# Antibody variants against a Ner DNA-binding protein

The target is a Ner winged helix-turn-helix DNA-binding domain-containing protein from Pseudomonadota.

Target sequence: MTMKQDWHRADIIAAIKKSGSSLAALSRENGLSSSTLANALYRHWPKGEQIIAAKIKTPAKEIWPSRYGE

Starting antibody Fv, with heavy (H:) and light (L:) chains each numbered sequentially: VH: EVQLVQSGAEVKKPGESLKISCKGSGYNFANVFIGWVRQMPGKGLEWMGDIMPADSFITYSEKFKVQVTISADKSISTAYLQWSSLKASDTAMYYCARDSVGPSGYIEYYLEYWGQGTLVTVSS VL: DIVMTQTPLSLSVTPGQPASISCRSSQSLLDKYFPDELHWYLQKPGQSPQLLIYKASNRASGVPDRFSGSGSGTDFTLKISRVEAEDVGVYYCSQGEEVPPTFGQGTKVEIK

This is the structural model for those sequences.
Amino acid sequence: MTMKQDWHRADIIAAIKKSGSSLAALSRENGLSSSTLANALYRHWPKGEQIIAAKIKTPAKEIWPSRYGE
Amino acid sequence: EVQLVQSGAEVKKPGESLKISCKGSGYNFANVFIGWVRQMPGKGLEWMGDIMPADSFITYSEKFKVQVTISADKSISTAYLQWSSLKASDTAMYYCARDSVGPSGYIEYYLEYWGQGTLVTVSS
Amino acid sequence: DIVMTQTPLSLSVTPGQPASISCRSSQSLLDKYFPDELHWYLQKPGQSPQLLIYKASNRASGVPDRFSGSGSGTDFTLKISRVEAEDVGVYYCSQGEEVPPTFGQGTKVEIK
């Protein structure tokens, strides 16, 4: 049984920036206030997780294995 | 075993400042969101905002964003709600509450534990 | 913000009889991977709110099995199979699907 680790928040933020955006900009692009999307870095929030996952082209369950249990 | 203990009732006049507190115990205070809920007399519950104490990451409801300041001191496991200038319309019961922690240790968006409330009365 | 609408706002029940409270959200709370983030709280007279039901249908610790939650999407129901005197208070639904979390306006349950 493999114990997969969630991505570090710094790595998630870096991946968003390498994709040409920022967490704040991505939040606004999706109709949220600038600080709202950052909540996905701290707590399970499927909508926010899917926004980030889509932007960095990585499935949410690979970014946060601990949240997606299967 | 998880407990949230709030500071006592306050009677204040308009224009005065106030800082009320919520001390958490029985869990790792720094790594779980703790938030504030207002209940105006005879009214329902309103989420005001919350804080992750480890990083001081704060989310405010837009309604309360400019009206209050949320903070925490993780060294004494205490969260705060403060006003720089109280109004009569700030008269309400204020609860602190903690998010749930899911089976894998992640935080979920429902309020499992609540403080006893702090009644704030603002009148001339 | 997601608006949560409860009906009825007040309910007077004969002891031992069932009660049912409806909660409707302005947007779907459906989630591809997880149960709906719809929760119920009870605030007994003079007390803090307490969690009653989480994720639509799961009873919180210590909550009697006469309480049950159901529904999905936009329409949710809390049922009390046999109301007891200790069940009086105000019931709130809330959503945790989007930030900010929001509450319904409350349903006051009292005994005839």
């Amino acid at each position: 049984m493999t114990m997969k680790q969630d991505w570090h928040r710094a790595d998630i933020i870096a991946a968003i920036k390498k994709s040409g955006s920022s967490l704040a900009a991505l939040s606004r692009e999706n109709g949220l206030s600038s600080s709202t999307l950052a909540n996905a870095l701290y707590r399970h929030w499927p909508k926010g997780e899917q926004i980030i996952a889509a932007k960095i082209k990585t499935p949410a369950k690979e970014i946060w294995p601990s949240r997606y249990g299967e | 075993e998880v407990q949230l203990v709030q500071s006592g009732a306050e009677v204040k006049k308009p224009g005065e400042s106030l800082k009320i507190s919520c001390k958490g115990s029985g869990y790792n205070f720094a790594n779980v969101f703790i938030g504030w809920v207002r209940q105006m007399p005879g009214k329902g519950l309103e989420w005001m905002g919350d804080i992750m104490p480890a990083d001081s990451f704060i989310t405010y409801s837009e309604k309360f964003k400019v009206q209050v300041t949320i903070s925490a001191d993780k060294s004494i496991s205490t969260a705060y709600l403060q006003w720089s200038s109280l109004k009569a319309s700030d008269t309400a019961m204020y609860y602190c509450a903690r998010d749930s922690v899911g089976p894998s240790g992640y935080i979920e968006y429902y309020l499992e534990y609540w403080g006893q409330g702090t009644l704030v009365t603002v009148s001339s | 913000d997601i608006v949560m609408t409860q009906t009825p706002l007040s309910l007077s029940v004969t002891p031992g009889q069932p009660a049912s409270i409806s909660c409707r959200s302005s947007q779907s709370l459906l989630d591809k991977y997880f149960p709906d983030e719809l929760h119920w709280y009870l605030q007994k007279p003079g007390q803090s709110p307490q969690l009653l039901i989480y994720k639509a249908s799961n009873r919180a610790s210590g909550v009697p099995d006469r309480f049950s939650g159901s529904g999905s999407g936009t329409d949710f129901t809390l049922k009390i199979s046999r109301v007891e005197a200790e069940d009086v208070g105000v019931y709130y639904c809330s959503q945790g699907e989007e930030v900010p979390p929001t509450f319904g306006q409350g349903t006051k349950v009292e005994i005839k």

All structures and outcomes here are computed predictions, and none has been checked by experiment.

Design 1. Q: Is the H:D55K/H:S104E variant predicted to be a better binder than the start? A: No, it is predicted to be worse. In the start, H:Asp55 forms a salt bridge with target Arg9 and a hydrogen bond with target Tyr42, while H:Ser104 hydrogen-bonds to the backbone of target Ser66. The variant cannot be placed reliably on the target. A lysine facing an arginine suggests charge repulsion, though either substitution could be responsible.

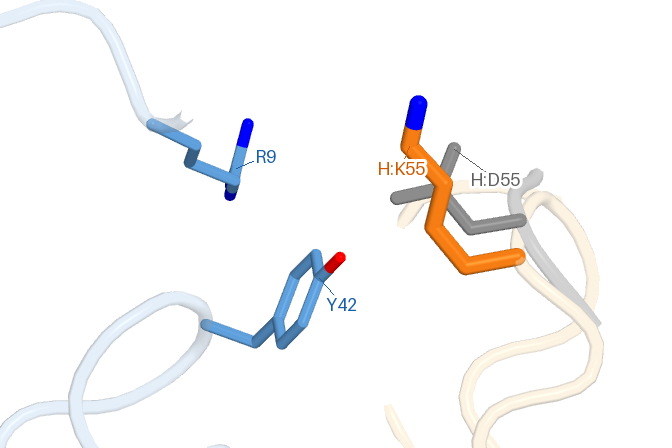
H:D55K beside target Arg9 and Tyr42, with the old side chain in gray, the new one in orange and target residues in blue. Only one of the repeated predictions is pictured each time, with dashes for its possible hydrogen bonds; the description keeps to bonds found in a majority of the models.

Design 2. Q: Does H:F57H/L:F34Y improve or worsen predicted binding? A: Neither; it looks neutral, and the start remains the running best. H:Phe57 rests against target Ala38, Asn39 and Tyr42, whereas histidine touches target Ser35 and Tyr42. L:Phe34 meets target His44 and Tyr68, and tyrosine keeps only the first. The salt bridge to target Arg9 and the contact between L:Val99 and target Asn39 also disappear, so the contacts do not explain the even result.

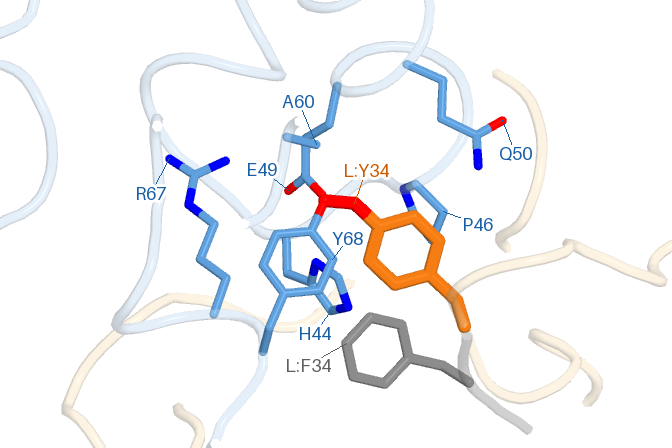
L:F34Y near target His44, Pro46 and Tyr68.

Design 3. Q: Can H:F33Y/H:F57M be regarded as beneficial for engaging the target? A: No, it is predicted to be detrimental. Both original phenylalanines lie against target Tyr42, and H:Phe33 also contacts target Arg43. Adding a hydroxyl to one ring and replacing the other with a flexible chain may disturb this aromatic cluster, but the variant's position is too uncertain to tell.

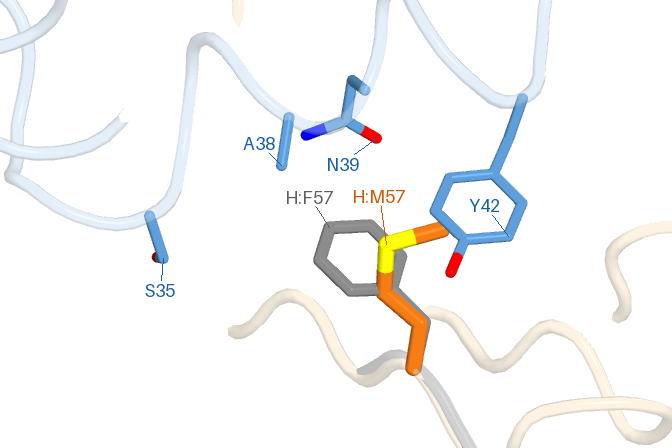
H:F57M laid onto the earlier design's pose, with target Ala38, Asn39 and Tyr42.

Design 4. Q: Is the H:F33P/L:Y33F variant expected to bind worse? A: Yes, worse. Proline removes the heavy-chain ring that meets target Tyr42 and Arg43, and it restricts the backbone. The light-chain substitution only takes a hydroxyl from the ring touching target Tyr68. Proline seems the likelier cause, although it is not tested alone and no dependable pose emerges.

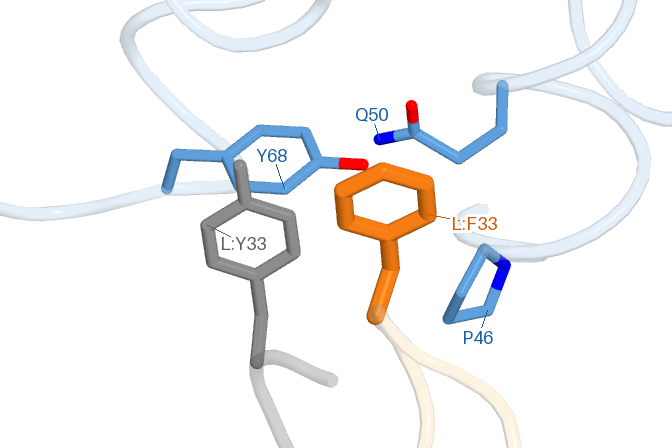
L:Y33F laid onto the earlier design's pose, with target Pro46, Gln50 and Tyr68.

Design 5. Q: Does H:F57L/H:Y109E make this antibody a better binder? A: No, the prediction is a worse one. H:Tyr109, in CDR-H3, lies against target Arg43 and hydrogen-bonds to it, while H:Phe57 covers the patch around target Tyr42. Glutamate could in principle pair with the arginine, but losing both rings may cost more than that offers. The new contacts cannot be read with confidence.

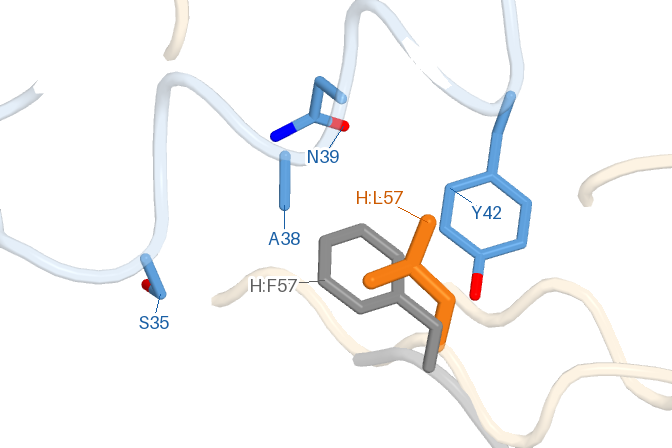
H:F57L laid onto the earlier design's pose, with target Ala38, Asn39 and Tyr42.

Design 6. Q: Would ordering H:D50L give me a better binder than I have now? A: No, a worse binder is predicted. H:Asp50, in CDR-H2, forms a salt bridge with target Arg43, which the uncharged leucine cannot do. The variant has no trustworthy pose, but because this substitution comes alone, it suggests that the charge pair matters.

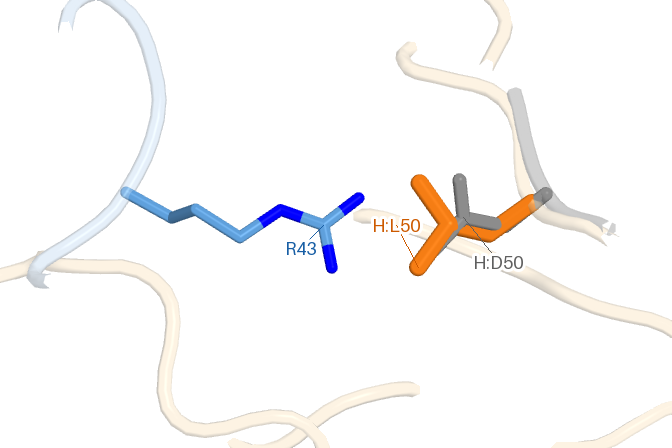
H:D50L laid onto the earlier design's pose, with target Arg43.

Design 7. Q: Is the H:T59V/L:F34H variant predicted to be the better binder here? A: No, it is predicted to be comparable, and the start stays the running best. Valine lacks the hydroxyl with which H:Thr59 can hydrogen-bond to target Asn39. Histidine is smaller and more polar than L:Phe34, which touches target His44 and Tyr68. The variant's placement is uncertain, so this is weak evidence that either substitution is tolerated.

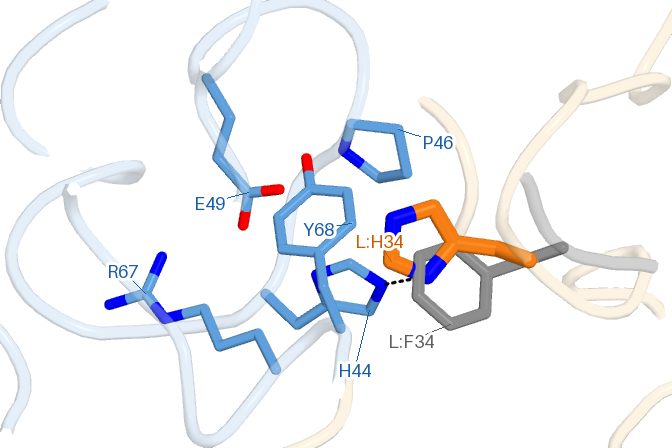
L:F34H near target His44, Pro46 and Tyr68.

Design 8. Q: Does L:D31L/L:V99I improve or worsen binding to the target? A: It greatly improves predicted binding and becomes the running best. Leucine keeps the contact that L:Asp31 makes with target Pro46, now setting a nonpolar side chain against a nonpolar ring. L:Ile99 retains valine's contacts with target Thr36 and Asn39 and also reaches target Trp45. Better hydrophobic packing plausibly outweighs the loss of the H:Ser104 hydrogen bond and of the contact between L:Tyr33 and target Tyr68. The credit belongs to the pair.

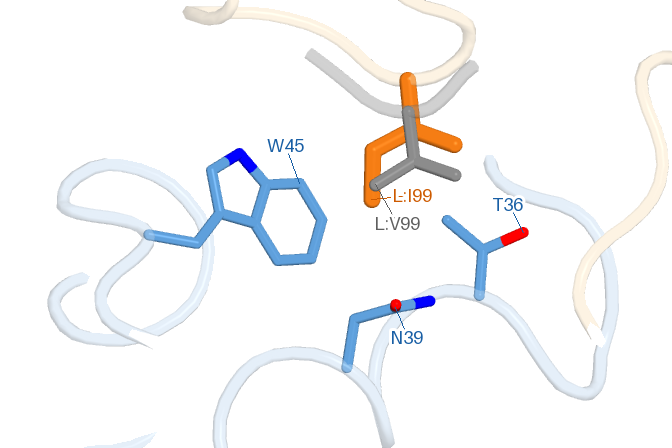
L:V99I with target Thr36, Asn39 and Trp45.

Design 9. Q: Can L:E97Y be regarded as beneficial for engaging the target? A: Yes, it is predicted to be beneficial and is carried forward. This CDR-L3 position hydrogen-bonds to target Trp45 through its backbone, and that bond survives the substitution. Tyrosine adds packing against target Lys47, whose long hydrocarbon stem probably makes a good surface for an aromatic ring.

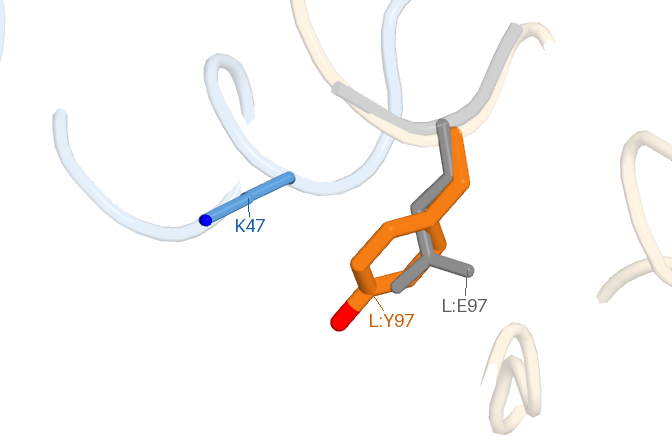
L:E97Y with target Lys47.

Design 10. Q: Is the H:Y109L variant expected to bind worse? A: No, better, and it becomes the running best. Leucine gives up tyrosine's hydrogen bond to target Arg43, but still rests against that residue and gains contact with target Trp45. Nonpolar packing seems to be worth more here than the hydrogen bond. That would also fit design 5, where glutamate at this position is part of a poorer pair.

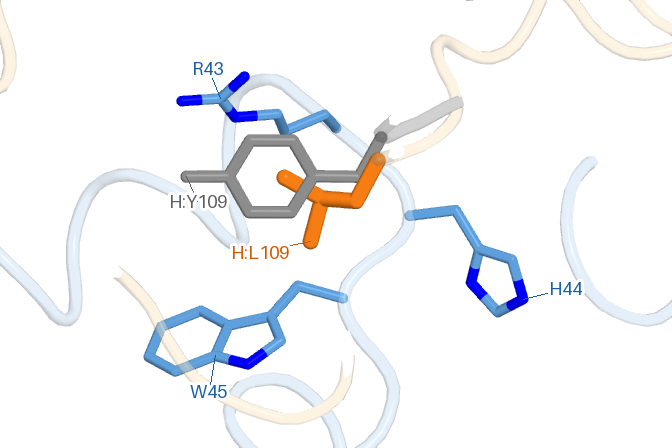
H:Y109L with target Arg43, His44 and Trp45.

Design 11. Q: Does L:F34R make this antibody a better binder? A: No, it is modelled as a worse one. In the running best, L:Phe34 touches only target Tyr68. Arginine keeps that contact and adds packing and a hydrogen bond with target His44, while L:Tyr97 gains contacts with target Pro46 and the Lys47 backbone. These gains do not explain the decline. One possibility is that positive charge is unwelcome on such a basic surface.

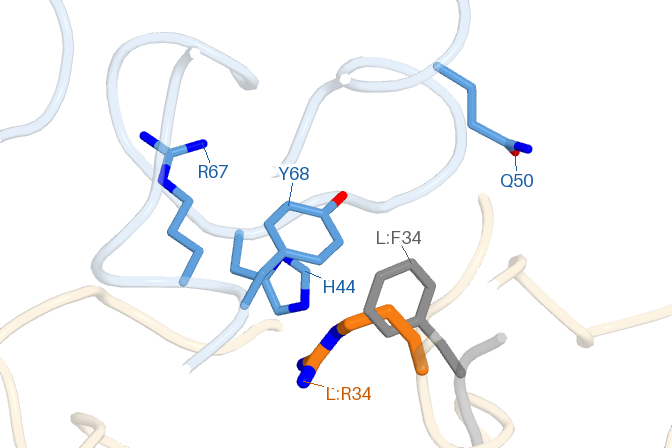
L:F34R near target His44, Arg67 and Tyr68.

Design 12. Q: Would ordering H:I107W give me a better binder than the running best? A: No, a far worse binder is predicted. H:Ile107 leans on target Arg43 and shares a backbone-to-backbone hydrogen bond with target His44. Tryptophan preserves the bond but loses the packing. Its broad, rigid ring system probably cannot settle where the compact, branched isoleucine fits.

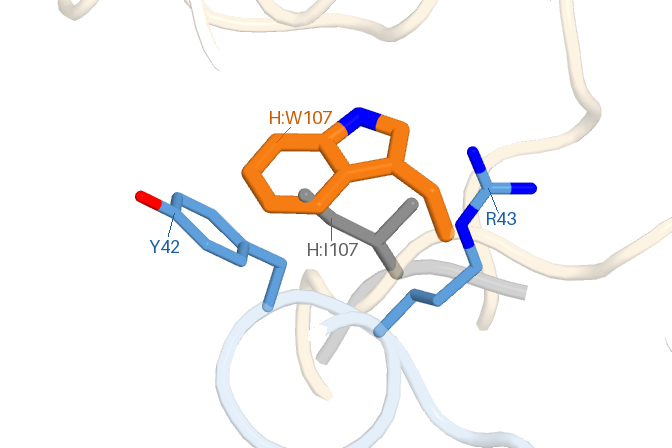
H:I107W with target Tyr42 and Arg43.

Design 13. Q: Is the H:D99N/L:F34Y variant predicted to be the better binder here? A: Yes, it is predicted to be better, and both substitutions are kept. H:Asp99 forms a salt bridge with target Arg43, which asparagine only grazes. L:Tyr34 keeps the contact with target Tyr68, adds packing on target His44 and Pro46, and hydrogen-bonds to that histidine. Elsewhere, H:Ser104 regains its hydrogen bond, L:Leu31 reaches target Lys47 and the L:Lys32 backbone bonds to target Gln50, while target Tyr42 loses its H:Met52 contact and H:Asp55 hydrogen bond. The light-chain gains may outweigh the losses, but L:F34Y also appears in the neutral design 2, so it cannot take sole credit.

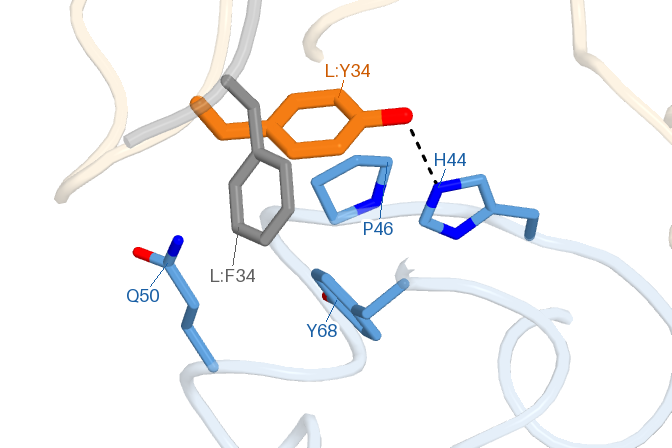
L:F34Y with target His44, Pro46, Gln50 and Tyr68.

Design 14. Q: Does H:I107Y/L:E37I improve or worsen binding to the target? A: It sharply worsens predicted binding. Tyrosine retains the contacts of H:Ile107 with target Arg43 and His44, and L:Ile37 touches target Pro46 as the glutamate does, so the contacts offer no explanation. Together with design 12, the result suggests that large aromatic side chains fit poorly in place of H:Ile107, though L:E37I may contribute.

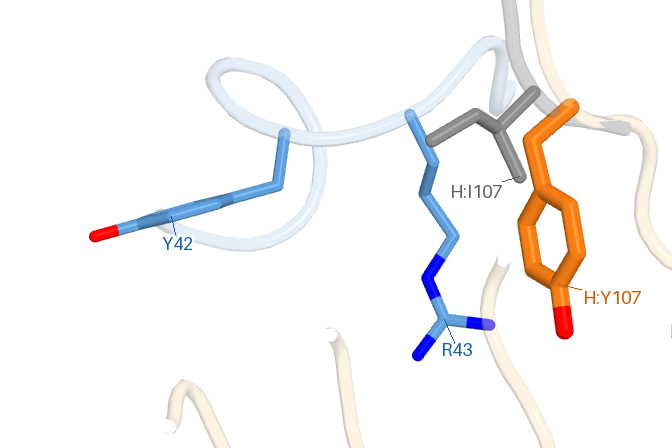
H:I107Y with target Tyr42 and Arg43.

Design 15. Q: Can H:T59L/L:E98I be regarded as beneficial for engaging the target? A: No, it is predicted to be highly detrimental. Leucine loses the hydrogen bond from H:Thr59 to target Asn39 and merely brushes target Arg43. L:Glu98 packs against target Lys47 and forms a salt bridge with it, whereas isoleucine finds no lasting contact. The antibody also shifts on the target, and H:Phe57 leaves target Ala38. One or both polar contacts probably help hold it in position.

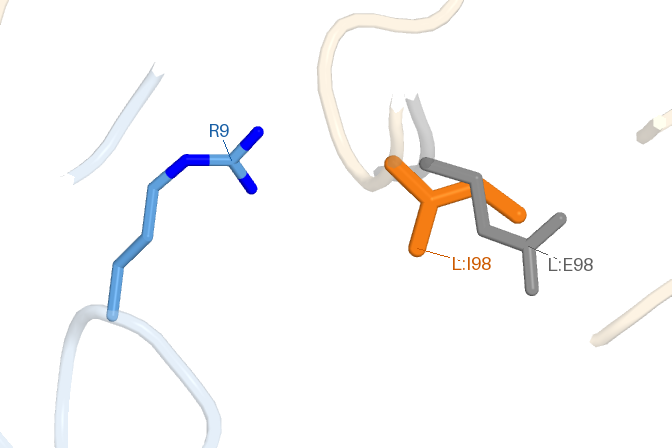
L:E98I with target Arg9, the old binder laid onto the new pose.

Design 16. Q: Is the H:F57Y variant expected to bind worse? A: No, about equally, so the running best is unchanged. Tyrosine keeps the ring against target Asn39 and Tyr42 and adds hydrogen bonds to that asparagine's side chain and backbone, but loses contact with target Ala38. H:Thr59 also gains a hydrogen bond to target Arg43. The new bonds may do little more than repay the cost of taking polar groups out of water.

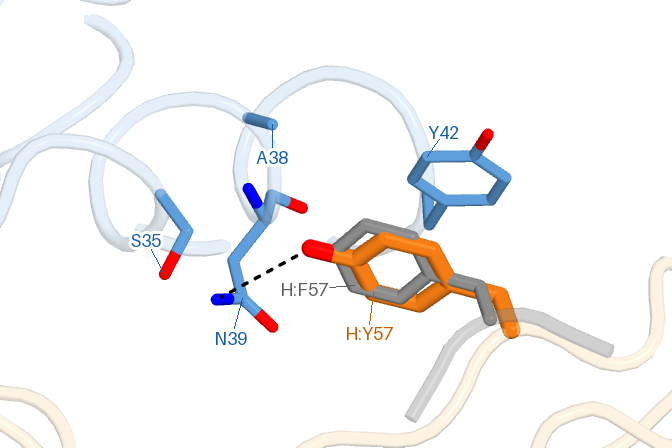
H:F57Y with target Ser35, Ala38, Asn39 and Tyr42.

The best overall is design 13, which is predicted to bind far better than the start and has a confidently modelled interface. It carries H:D99N/H:Y109L/L:D31L/L:F34Y/L:E97Y/L:V99I.

Final sequence: VH: EVQLVQSGAEVKKPGESLKISCKGSGYNFANVFIGWVRQMPGKGLEWMGDIMPADSFITYSEKFKVQVTISADKSISTAYLQWSSLKASDTAMYYCARNSVGPSGYIELYLEYWGQGTLVTVSS VL: DIVMTQTPLSLSVTPGQPASISCRSSQSLLLKYYPDELHWYLQKPGQSPQLLIYKASNRASGVPDRFSGSGSGTDFTLKISRVEAEDVGVYYCSQGYEIPPTFGQGTKVEIK

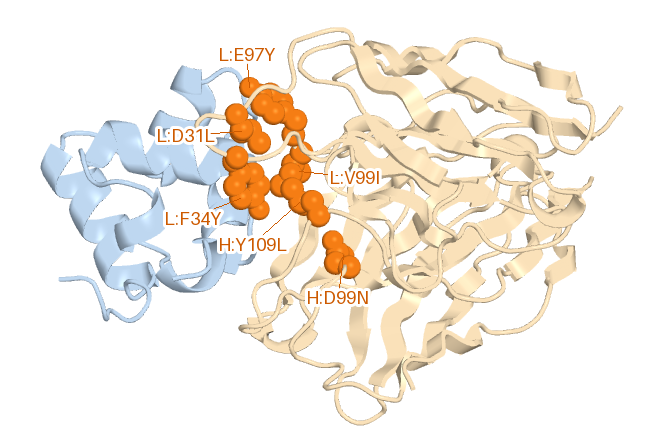
The whole final complex, with the target in pale blue, the binder in pale orange and side chains that differ from the start as orange spheres.

On this target, the predictions favor a binder that surrounds the stretch from Tyr42 to Lys47. On the heavy chain, that means aromatic rings at H:Phe33 and H:Phe57 against target Tyr42, an acid at H:Asp50 for target Arg43, and aliphatic side chains at H:Ile107 and H:Leu109 along the same arginine. On the light chain, they favor nonpolar L:Leu31 and L:Ile99 at target Pro46 and Trp45, and the ring of L:Tyr97 against target Lys47. An uncharged ring such as L:Tyr34 suits the site by target His44 and Tyr68.

The favored design also keeps the polar links from H:Asp55, H:Thr59 and L:Glu98 to target Arg9, Asn39 and Lys47, respectively, though none is tested alone. The predictions argue against adding positive charge near this basic surface, replacing H:Ile107 with a bulky aromatic, or making H:Asp50 nonpolar. Extra hydrogen bonds do not reliably improve predicted binding, whereas every improvement comes with added packing somewhere between target His44 and Lys47.